Target: ribonuclease P protein component, from unclassified Gammaproteobacteria: MGKELTLSKNLRRKKLTKEMFGWSVFSVTSEVSVFFNTNNDNKNSILVSIPKKAVKEAHKRNLLRRKTKEVFRLNAKREKTIDYLVRFNKFAEGFEGSLEDFFKNV
Starting antibody Fv, with residues numbered sequentially along each chain: VH: QVQLQESGPGLVAPSQSLSITCTVSGFSLTSYNVNWVRQPPGKGLEWLGMIELNGYTEYNSALKSRLSISKDNSKSQVFLKMNSLHTDDTARYYCARVEFGYLAYWGQGTTLTVSS VL: DIVLTQSPASLSASVGETVTITCRASGNVGLNVAWYQQKQGKSPQLLVYSASNLADGVPSRFSGSGSGTQYSLKINSLQPEDFGSYYCQHNYYNQTTFGGGTKLEIK

Computed backbone of the complex, before any changes:
């Protein structure tokens, strides 16, 4: 069977669900939180949630998504099987180092 | 209304095993993590462990060899089992529901006394 | 493992006073600190999460602050219902510990 690419699977996870707010959470910065939960899918996944009320400009939202997914791609341990929801409550700069540390230590 | 209620044996002898049940209502165990915390008389809170909505568990490293947490989603029950009881396991035992990563809802707790 | 050290262990104060309780972590826990109030004979109740956010229904006279390794809970203008014990807590990834507690008594 073909494997889905980790990034492409993560991009296909598109819908925020109520269950995700019952997951464990870690505050990476005052602007960025990660909800996370062990899964049975033998791979990591990521959803990035950036409400329009939190960041109004589309290009800024797209920048945050790209930065976040790149940090995930480079730092999430392959042996982990975790679903991540990275949620922004406003525009953030300088969060990448703290998010890297989170992925390396979770 | 979110409610959690602990029930257990009250009094047990040393070396026996403990089983405490947390019965929940107002939410589904498939949607929220649950933690166990105890408090010896006159002392502070001690985290025991947790169970995730998919059944994954983590434990306090100092107690890990004696603890087991499980649940039955269909009965809305979470179970704490502790083996090889000592008198210093005497405490009030709580279950608590996570919301936003913190223990937002607590049961009343149930007292366990370990005494010969 | 991260150790949380609360101070003071006990504190006497009068109604109307302002008090501050501190919590020091043995390592950086960022914003991942909560505060709980426990009245005598009752279950703990969440007061503050993520270092500074008040839980629903908590009076604005409570405030949390801090980052890194140093955290504080401040109670302005103490009321009779504020007496009891206070605990800080961290959840560093999937591990949790509580501070030793601070007992706040009426003077």
């Amino acid at each position: 069977m073909g494997k889905e690419l980790t990034l492409s699977k993560n991009l296909r996870r598109k819908k925020l669900t109520k269950e995700m707010f019952g997951w464990s959470v870690f505050s990476v910065t005052s602007e960025v939180s990660v909800f996370f939960n062990t899964n049975n899918d033998n791979k990591n996944s990521i959803l990035v949630s950036i409400p329009k009320k939190a960041v109004k400009e589309a290009h800024k939202r797209n920048l945050l998504r790209r930065k976040t997914k790149e940090v995930f791609r480079l730092n999430a341990k392959r042996e982990k099987t975790i679903d991540y929801l990275v949620r922004f409550n406003k525009f953030a700069e300088g969060f990448e180092g703290s998010l890297e540390d989170f992925f390396k230590n979770v | 209304q979110v409610q959690l209620q602990e029930s257990g044996p009250g009094l047990v002898a040393p070396s026996q095993s403990l089983s405490i049940t947390c019965t929940v209502s107002g939410f589904s165990l498939t949607s929220y993590n649950v933690n166990w915390v105890r408090q010896p008389p006159g002392k502070g809170l001690e985290w025991l462990g947790m169970i995730e909505l998919n059944g994954y568990t983590e434990y306090n490293s100092a107690l890990k060899s004696r603890l087991s947490i499980s649940k039955d989603n269909s009965k809305s029950q979470v179970f704490l089992k502790m083996n090889s009881l000592h008198t210093d396991d005497t405490a009030r035992y709580y279950c608590a529901r996570v919301e936003f990563g913190y223990l937002a809802y607590w049961g009343q707790g149930t007292t366990l006394t370990v005494s010969s | 493992d991260i150790v949380l050290t609360q101070s003071p262990a006990s504190l006497s104060a009068s109604v109307g006073e302002t008090v501050t309780i501190t919590c020091r972590a043995s390592g950086n826990v960022g914003l991942n600190v909560a505060w709980y109030q426990q009245k005598q004979g009752k279950s703990p109740q969440l007061l503050v999460y993520s270092a500074s956010n008040l839980a629903d229904g908590v009076p604005s006279r409570f405030s949390g602050s801090g980052s890194g390794t140093q955290y504080s809970l401040k109670i302005n203008s103490l009321q009779p219902e504020d007496f009891g014990s206070y605990y800080c807590q961290h959840n560093y990834y999937n591990q949790t510990t509580f501070g030793g507690g601070t007992k706040l008594e009426i003077k």

Every statement about structure or binding here comes from computation; nothing was measured at the bench.

The first mutant carried three VH substitutions, N33S, E52L and F100L. In the baseline, N33 in CDR-H1 formed a backbone-to-backbone H-bond with target G22, E52 in CDR-H2 made H-bonds to target T38 and to its backbone, and F100 in CDR-H3 packed on target F35. The triple mutant was predicted to be a much weaker binder, and the baseline stayed as it was. No convincing bound arrangement was modelled, so the new side chains have no contacts to describe. A likely contributor is E52L, since leucine cannot make the H-bonds that glutamate offered T38, but the three changes were not separated.

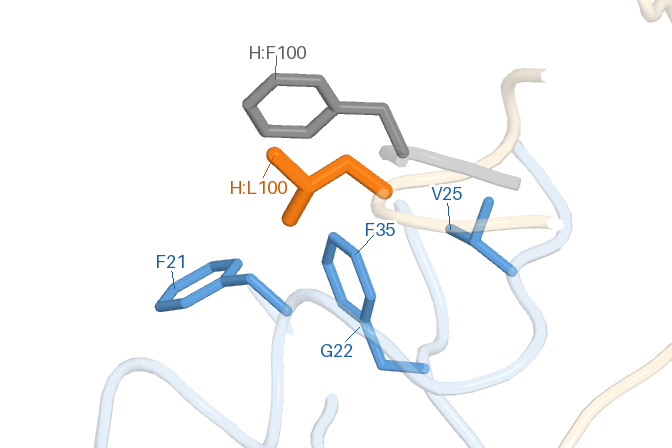
VH F100L, with the old side chain in gray, the new one in orange and target residues F21, G22, V25 and F35 in blue. Throughout, dashed lines are the polar contacts of just the one model drawn; only those that persist from model to model count as bonds in the text.

The second mutant tested VH G101F. G101 sits in CDR-H3, where it made only light contact with target W23 and V25. The substitution was predicted to be strongly harmful and was dropped. Again the model gave no trustworthy placement on the target. Phenylalanine puts a large ring where glycine had no side chain at all, so crowding is a reasonable inference.

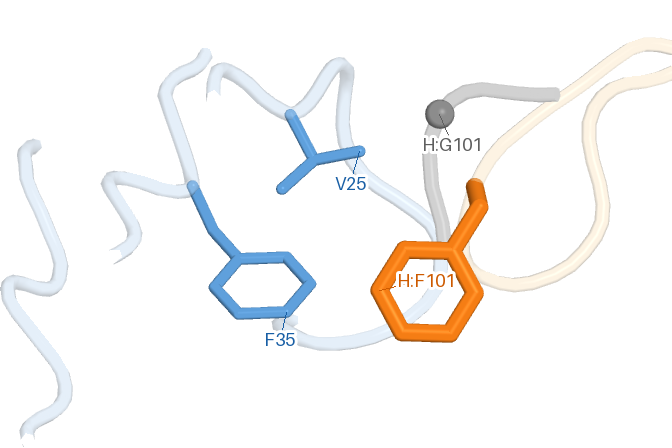
VH G101F, with target residues V25 and F35.

Next came VH N54S in CDR-H2. N54 made an H-bond to the backbone of target T38. This mutant showed a plain predicted gain and became the new baseline. S54 kept the same H-bond to the T38 backbone, so the listed contacts do not explain the improvement. What can be said is that a smaller polar side chain was enough to hold that interaction.

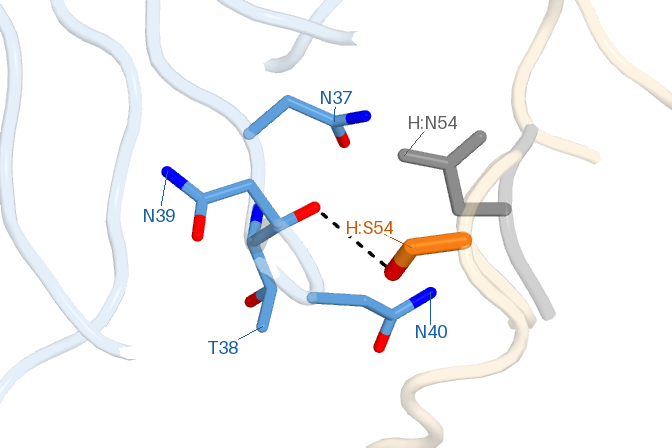
VH N54S, with target residues N37, T38, N39 and N40.

The following mutant combined VH S54N, which restored the original residue, with VH F100Y and VL Q95Y. S54 held its H-bond to the T38 backbone. F100 now packed on target F21 and F35, and its backbone was H-bonded to that of F21. Q95, in CDR-L3, had no steady contact with the target. Together the changes were predicted to be harmful, and the baseline was kept. N54 retained the H-bond to T38 and Y100 retained the backbone H-bond, but the packing of residue 100 on F21 and F35 was gone. VL N94 gained packing on target F36. The lost packing may have contributed, as may the return to N54; the combination cannot say which mattered more.

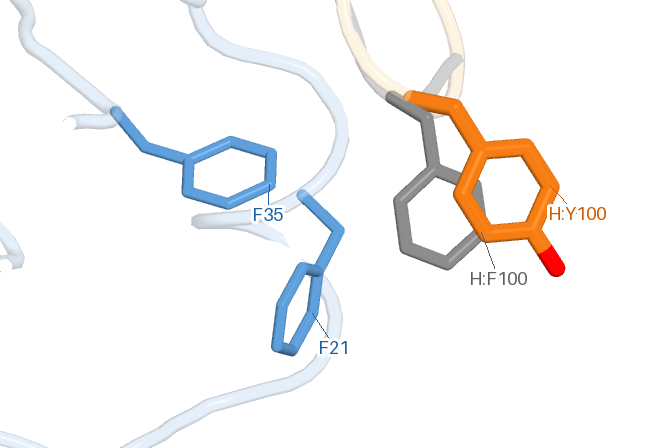
VH F100Y, with target residues F21 and F35.

Position 101 was then revisited with VH G101S, a far smaller step than phenylalanine. G101 lightly touched target F21, W23, S24 and V25. The mutant was expected to be a weaker binder, and the baseline did not change. This happened even though S101 packed on S24 and V25 and made an H-bond to the V25 backbone, while VL N94 gained an H-bond to S24 and packing on F36. The one listed loss was the backbone H-bond between F100 and target F21. Perhaps even a small side chain at 101 disturbs the loop, at a cost that the new contacts do not repay.

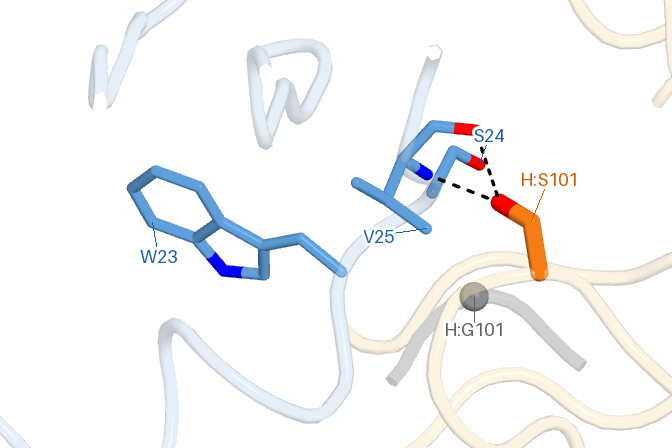
VH G101S, with target residues W23, S24 and V25.

Three substitutions came next: VH S54D, VH Y56G and VL Y92R. S54 made its H-bond to the T38 backbone, Y56 in CDR-H2 packed on T38, and Y92 in CDR-L3 packed on target F26. The mutant was predicted to destabilize the complex severely, so the baseline stood. The modelling did not settle on a reliable interface. Y56G removes a whole aromatic side chain, and Y92R swaps another for a charged one beside a phenylalanine; either could hurt, but their shares are unknown.

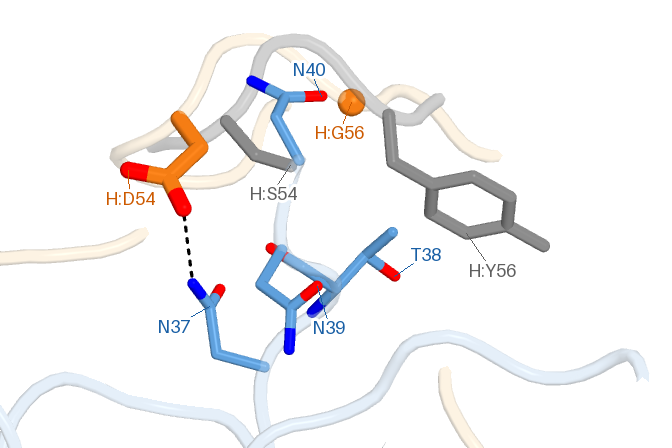
VH S54D and Y56G, with target residues N37, T38, N39 and N40.

Two of those positions appeared again in the mutant VH Y56R, VL S50L and VL Y92S. Y56 packed on T38 and Y92 on F26, while S50, in CDR-L2, only grazed target S27. The combination was predicted to be harmless, with no meaningful change in binding, and it was not carried forward. R56 still packed on T38, and L50 lightly touched V25, S27 and S33. S92 had no steady contact, and VH L53 lost its packing on W23. Arginine is long enough to cover T38 in place of tyrosine, which may be why this change at 56 was tolerated.

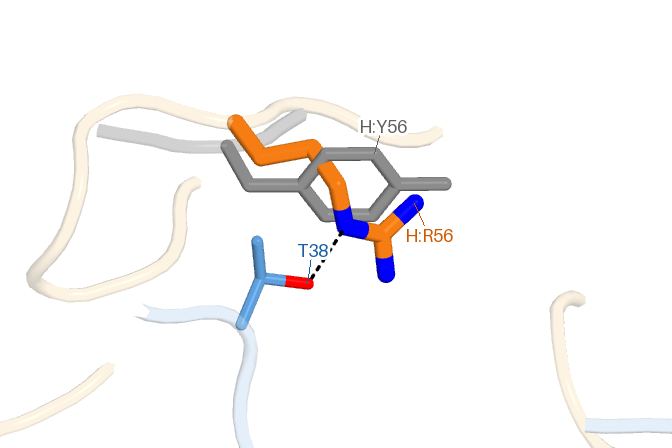
VH Y56R, with target residue T38.

VH Y102F, in CDR-H3, removed a single hydroxyl group. Y102 made slight contact with target V25. The mutant was predicted to bind less well, and the baseline was retained. F102 had no steady contact with the target. Since the two side chains differ only by the hydroxyl, that polar group appears to matter, though the contacts do not show how.

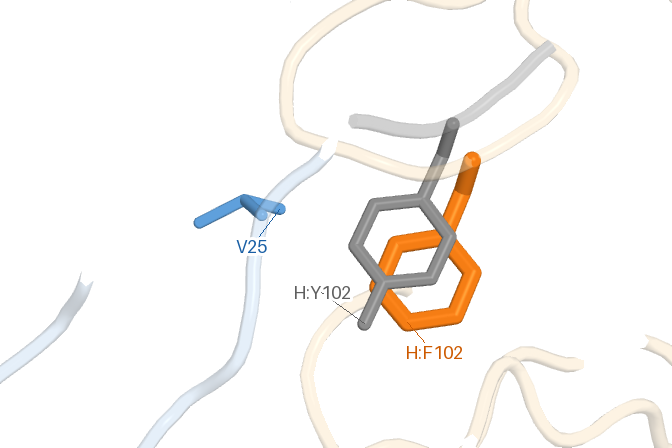
VH Y102F, with target residue V25.

VH V98L, also in CDR-H3, exchanged one hydrophobic residue for a slightly larger one. V98 lightly touched target G22 and W23. The substitution brought a large predicted gain, and the baseline now included V98L as well as N54S. L98 touched G22, W23 and S24, still lightly. The backbone of S54 gained an H-bond to target N40, while L53 lost its packing on W23. The extra hydrophobic bulk probably fills space better, although such modest contacts do not fully account for so large an effect.

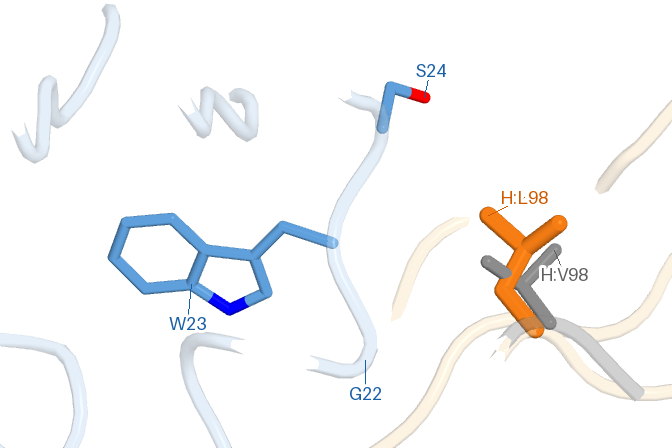
VH V98L, with target residues G22, W23 and S24.

At VH position 31 in CDR-H1, S31K was tested. S31 packed on target E19. The substitution was predicted to be neutral, and the baseline was left alone. K31 also packed on E19. Opposite charges might have been expected to help here, but no salt bridge was modelled, which fits the lack of a gain.

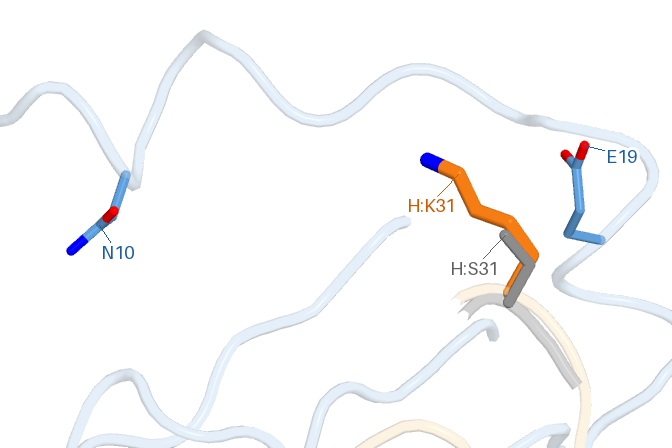
VH S31K, with target residues N10 and E19.

VH E52N then tested the acidic CDR-H2 residue by itself. E52 packed on target N37 and made H-bonds to T38 and to its backbone. The shorter asparagine was predicted to be severely harmful, and E52 was kept. N52 still reached the T38 backbone and gained an H-bond to N37, but the other H-bond to T38 and the packing on N37 disappeared. L53 regained its packing on W23, which did not rescue the mutant. The likeliest reason is the shorter side chain's weaker hold on T38.

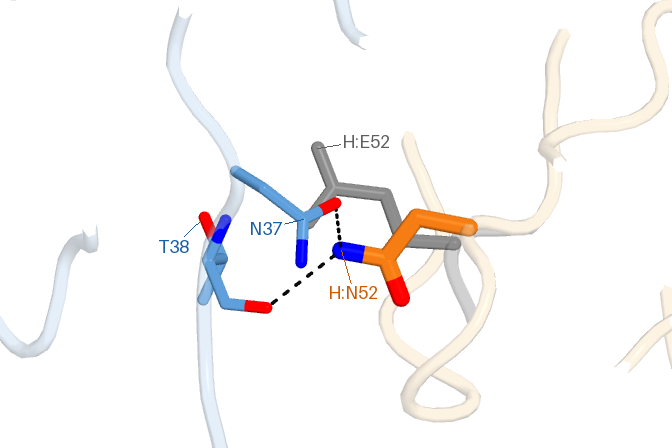
VH E52N, with target residues N37 and T38.

Another triple mutant joined VH Y32D, VH M50R and VL Y93F. Y32 in CDR-H1 packed on target E19 and G22, M50 in CDR-H2 lightly touched S24, and Y93 in CDR-L3 packed on F26, F102 and N105. The set was expected to be a far weaker binder, and the baseline was unchanged. D32 only brushed E19 and G22. R50 gained an H-bond to S24, and F93 kept its packing while adding V106. Y56 also gained an H-bond to and packing on target K80, and N94 packed on V106. Y32D is a plausible culprit because it gives up an aromatic ring and sets a negative charge near E19, but this was not isolated.

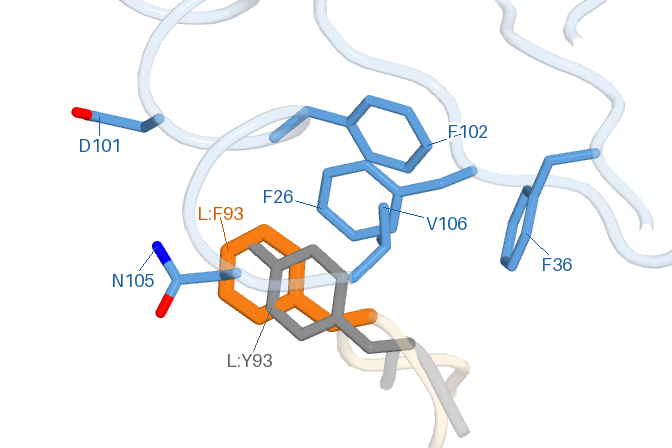
VL Y93F, with target residues F26, F36, D101, F102, N105 and V106.

The next mutant brought together VH F100M, VL G30I and VL L31T. F100 packed on F21 and shared a backbone H-bond with it. In CDR-L1, G30 had no steady contact and L31 packed on target S30. A plain predicted gain followed, and all three substitutions entered the baseline. M100 preserved both interactions with F21. I30 packed on V28 and T29, while T31 made only light contact with S27 and S30. Elsewhere, Y56 gained its H-bond to and packing on K80, and N94 packed on F36. The new hydrophobic contact from I30 may have helped, but no single change can be credited.

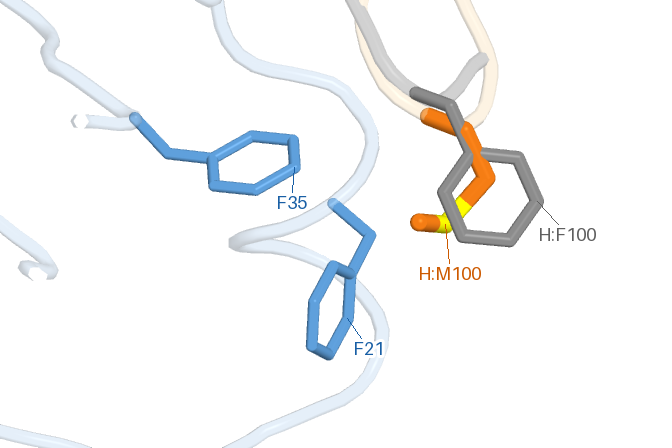
VH F100M, with target residues F21 and F35.

VL N91H placed an aromatic ring in CDR-L3. N91 lightly touched V25 and F26. The substitution was predicted to be harmful, and N91 was retained. H91 packed on V25 and made an H-bond to its backbone, so the visible contacts improved while the prediction worsened. The contacts give no explanation; the larger ring may carry a cost elsewhere.

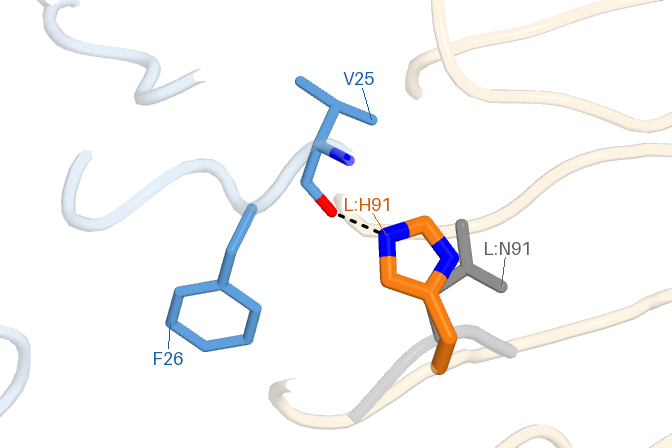
VL N91H, with target residues V25 and F26.

VH E52Q was tried with VL V29L and VL Q95L. E52 had its packing on N37 and its H-bonds to T38, whereas V29 and Q95 had no steady contact with the target. The outcome was level with the baseline, which did not change. Q52 retained the packing and both T38 interactions and added an H-bond to N37; L29 and L95 remained without steady contacts. S54 gained packing on T38 and N94 an H-bond to S24, while Y56 lost K80 and I30 lost V28. Glutamine is about as long as glutamate and still polar, which may explain why it was tolerated where asparagine was not.

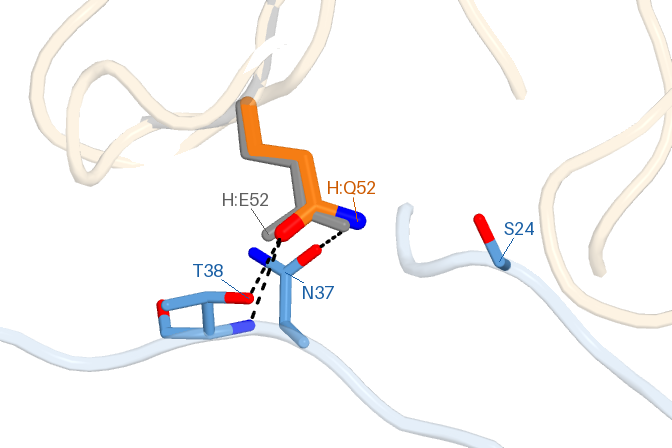
VH E52Q, with target residues S24, N37 and T38.

VH L53T and S54T were then combined with VL T96L. L53 packed on N37. S54 made an H-bond to the T38 backbone, and its own backbone made one to N40. T96, in CDR-L3, had no steady contact. The mutant was predicted to stabilize the complex, a plain gain, and its substitutions were adopted. T53 made an H-bond to N37, while T54 made one to T38 and packed on T38, N39 and N40. L96 still lacked steady contact. N91 gained an H-bond to the V25 backbone, but Y56 lost K80 and I30 lost V28. Threonine's mix of hydroxyl and methyl groups suits this polar stretch, though the share of each change is unresolved.

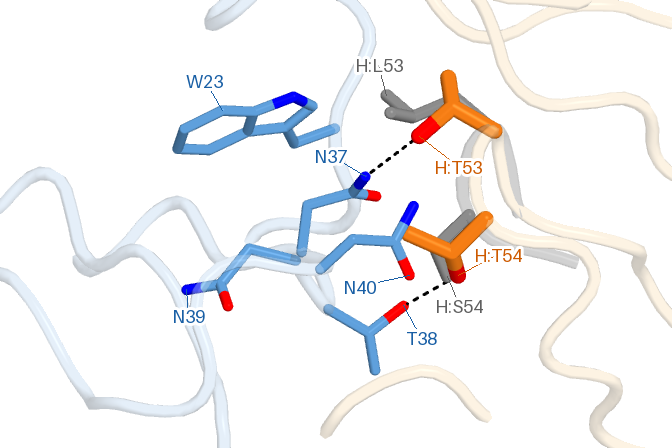
VH S54T and L53T, with target residues W23, N37, T38, N39 and N40.

That mutant was the overall best, with a large predicted gain over the starting design. It carries VH L53T, N54T, V98L and F100M, and VL G30I, L31T and T96L: VH: QVQLQESGPGLVAPSQSLSITCTVSGFSLTSYNVNWVRQPPGKGLEWLGMIETTGYTEYNSALKSRLSISKDNSKSQVFLKMNSLHTDDTARYYCARLEMGYLAYWGQGTTLTVSS VL: DIVLTQSPASLSASVGETVTITCRASGNVITNVAWYQQKQGKSPQLLVYSASNLADGVPSRFSGSGSGTQYSLKINSLQPEDFGSYYCQHNYYNQLTFGGGTKLEIK

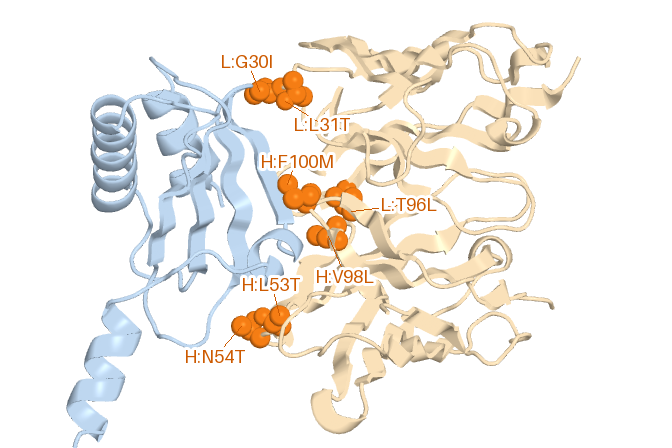
The whole final complex, with the target in pale blue, the binder in pale orange and the side chains that differ from the start shown as orange spheres.

For this target, the predictions favor a CDR-H2 that meets N37 to N40 with polar side chains. Position 52 needs one long enough to hold T38: glutamate served well and glutamine was tolerated in a combination, while asparagine alone was strongly harmful. At 54, small hydroxyl residues look best; serine won alone, threonine in company. Position 56 should cover T38, with tyrosine a sound choice and arginine apparently acceptable.

In CDR-H3, leucine at 98 has the clearest support. G101 should stay glycine, since both serine and phenylalanine were predicted to hurt, and Y102 should keep its hydroxyl. Methionine at 100 is promising, but every change there was tested alongside others. In CDR-H1, Y32 packs on E19 and G22, and an acid there is a doubtful choice.

On VL, N91 is better left alone than enlarged to histidine. Y92 and Y93 supply aromatic packing around F26, with Y93 also reaching F102, N105 and V106, yet serine at 92 was tolerated in one combination, so that ring may not be essential. Isoleucine at 30 offers hydrophobic contact with T29, though its own benefit remains unproven. Above all, added contacts are not a reliable guide by themselves: G101S and N91H both gained them and were still predicted to bind less well.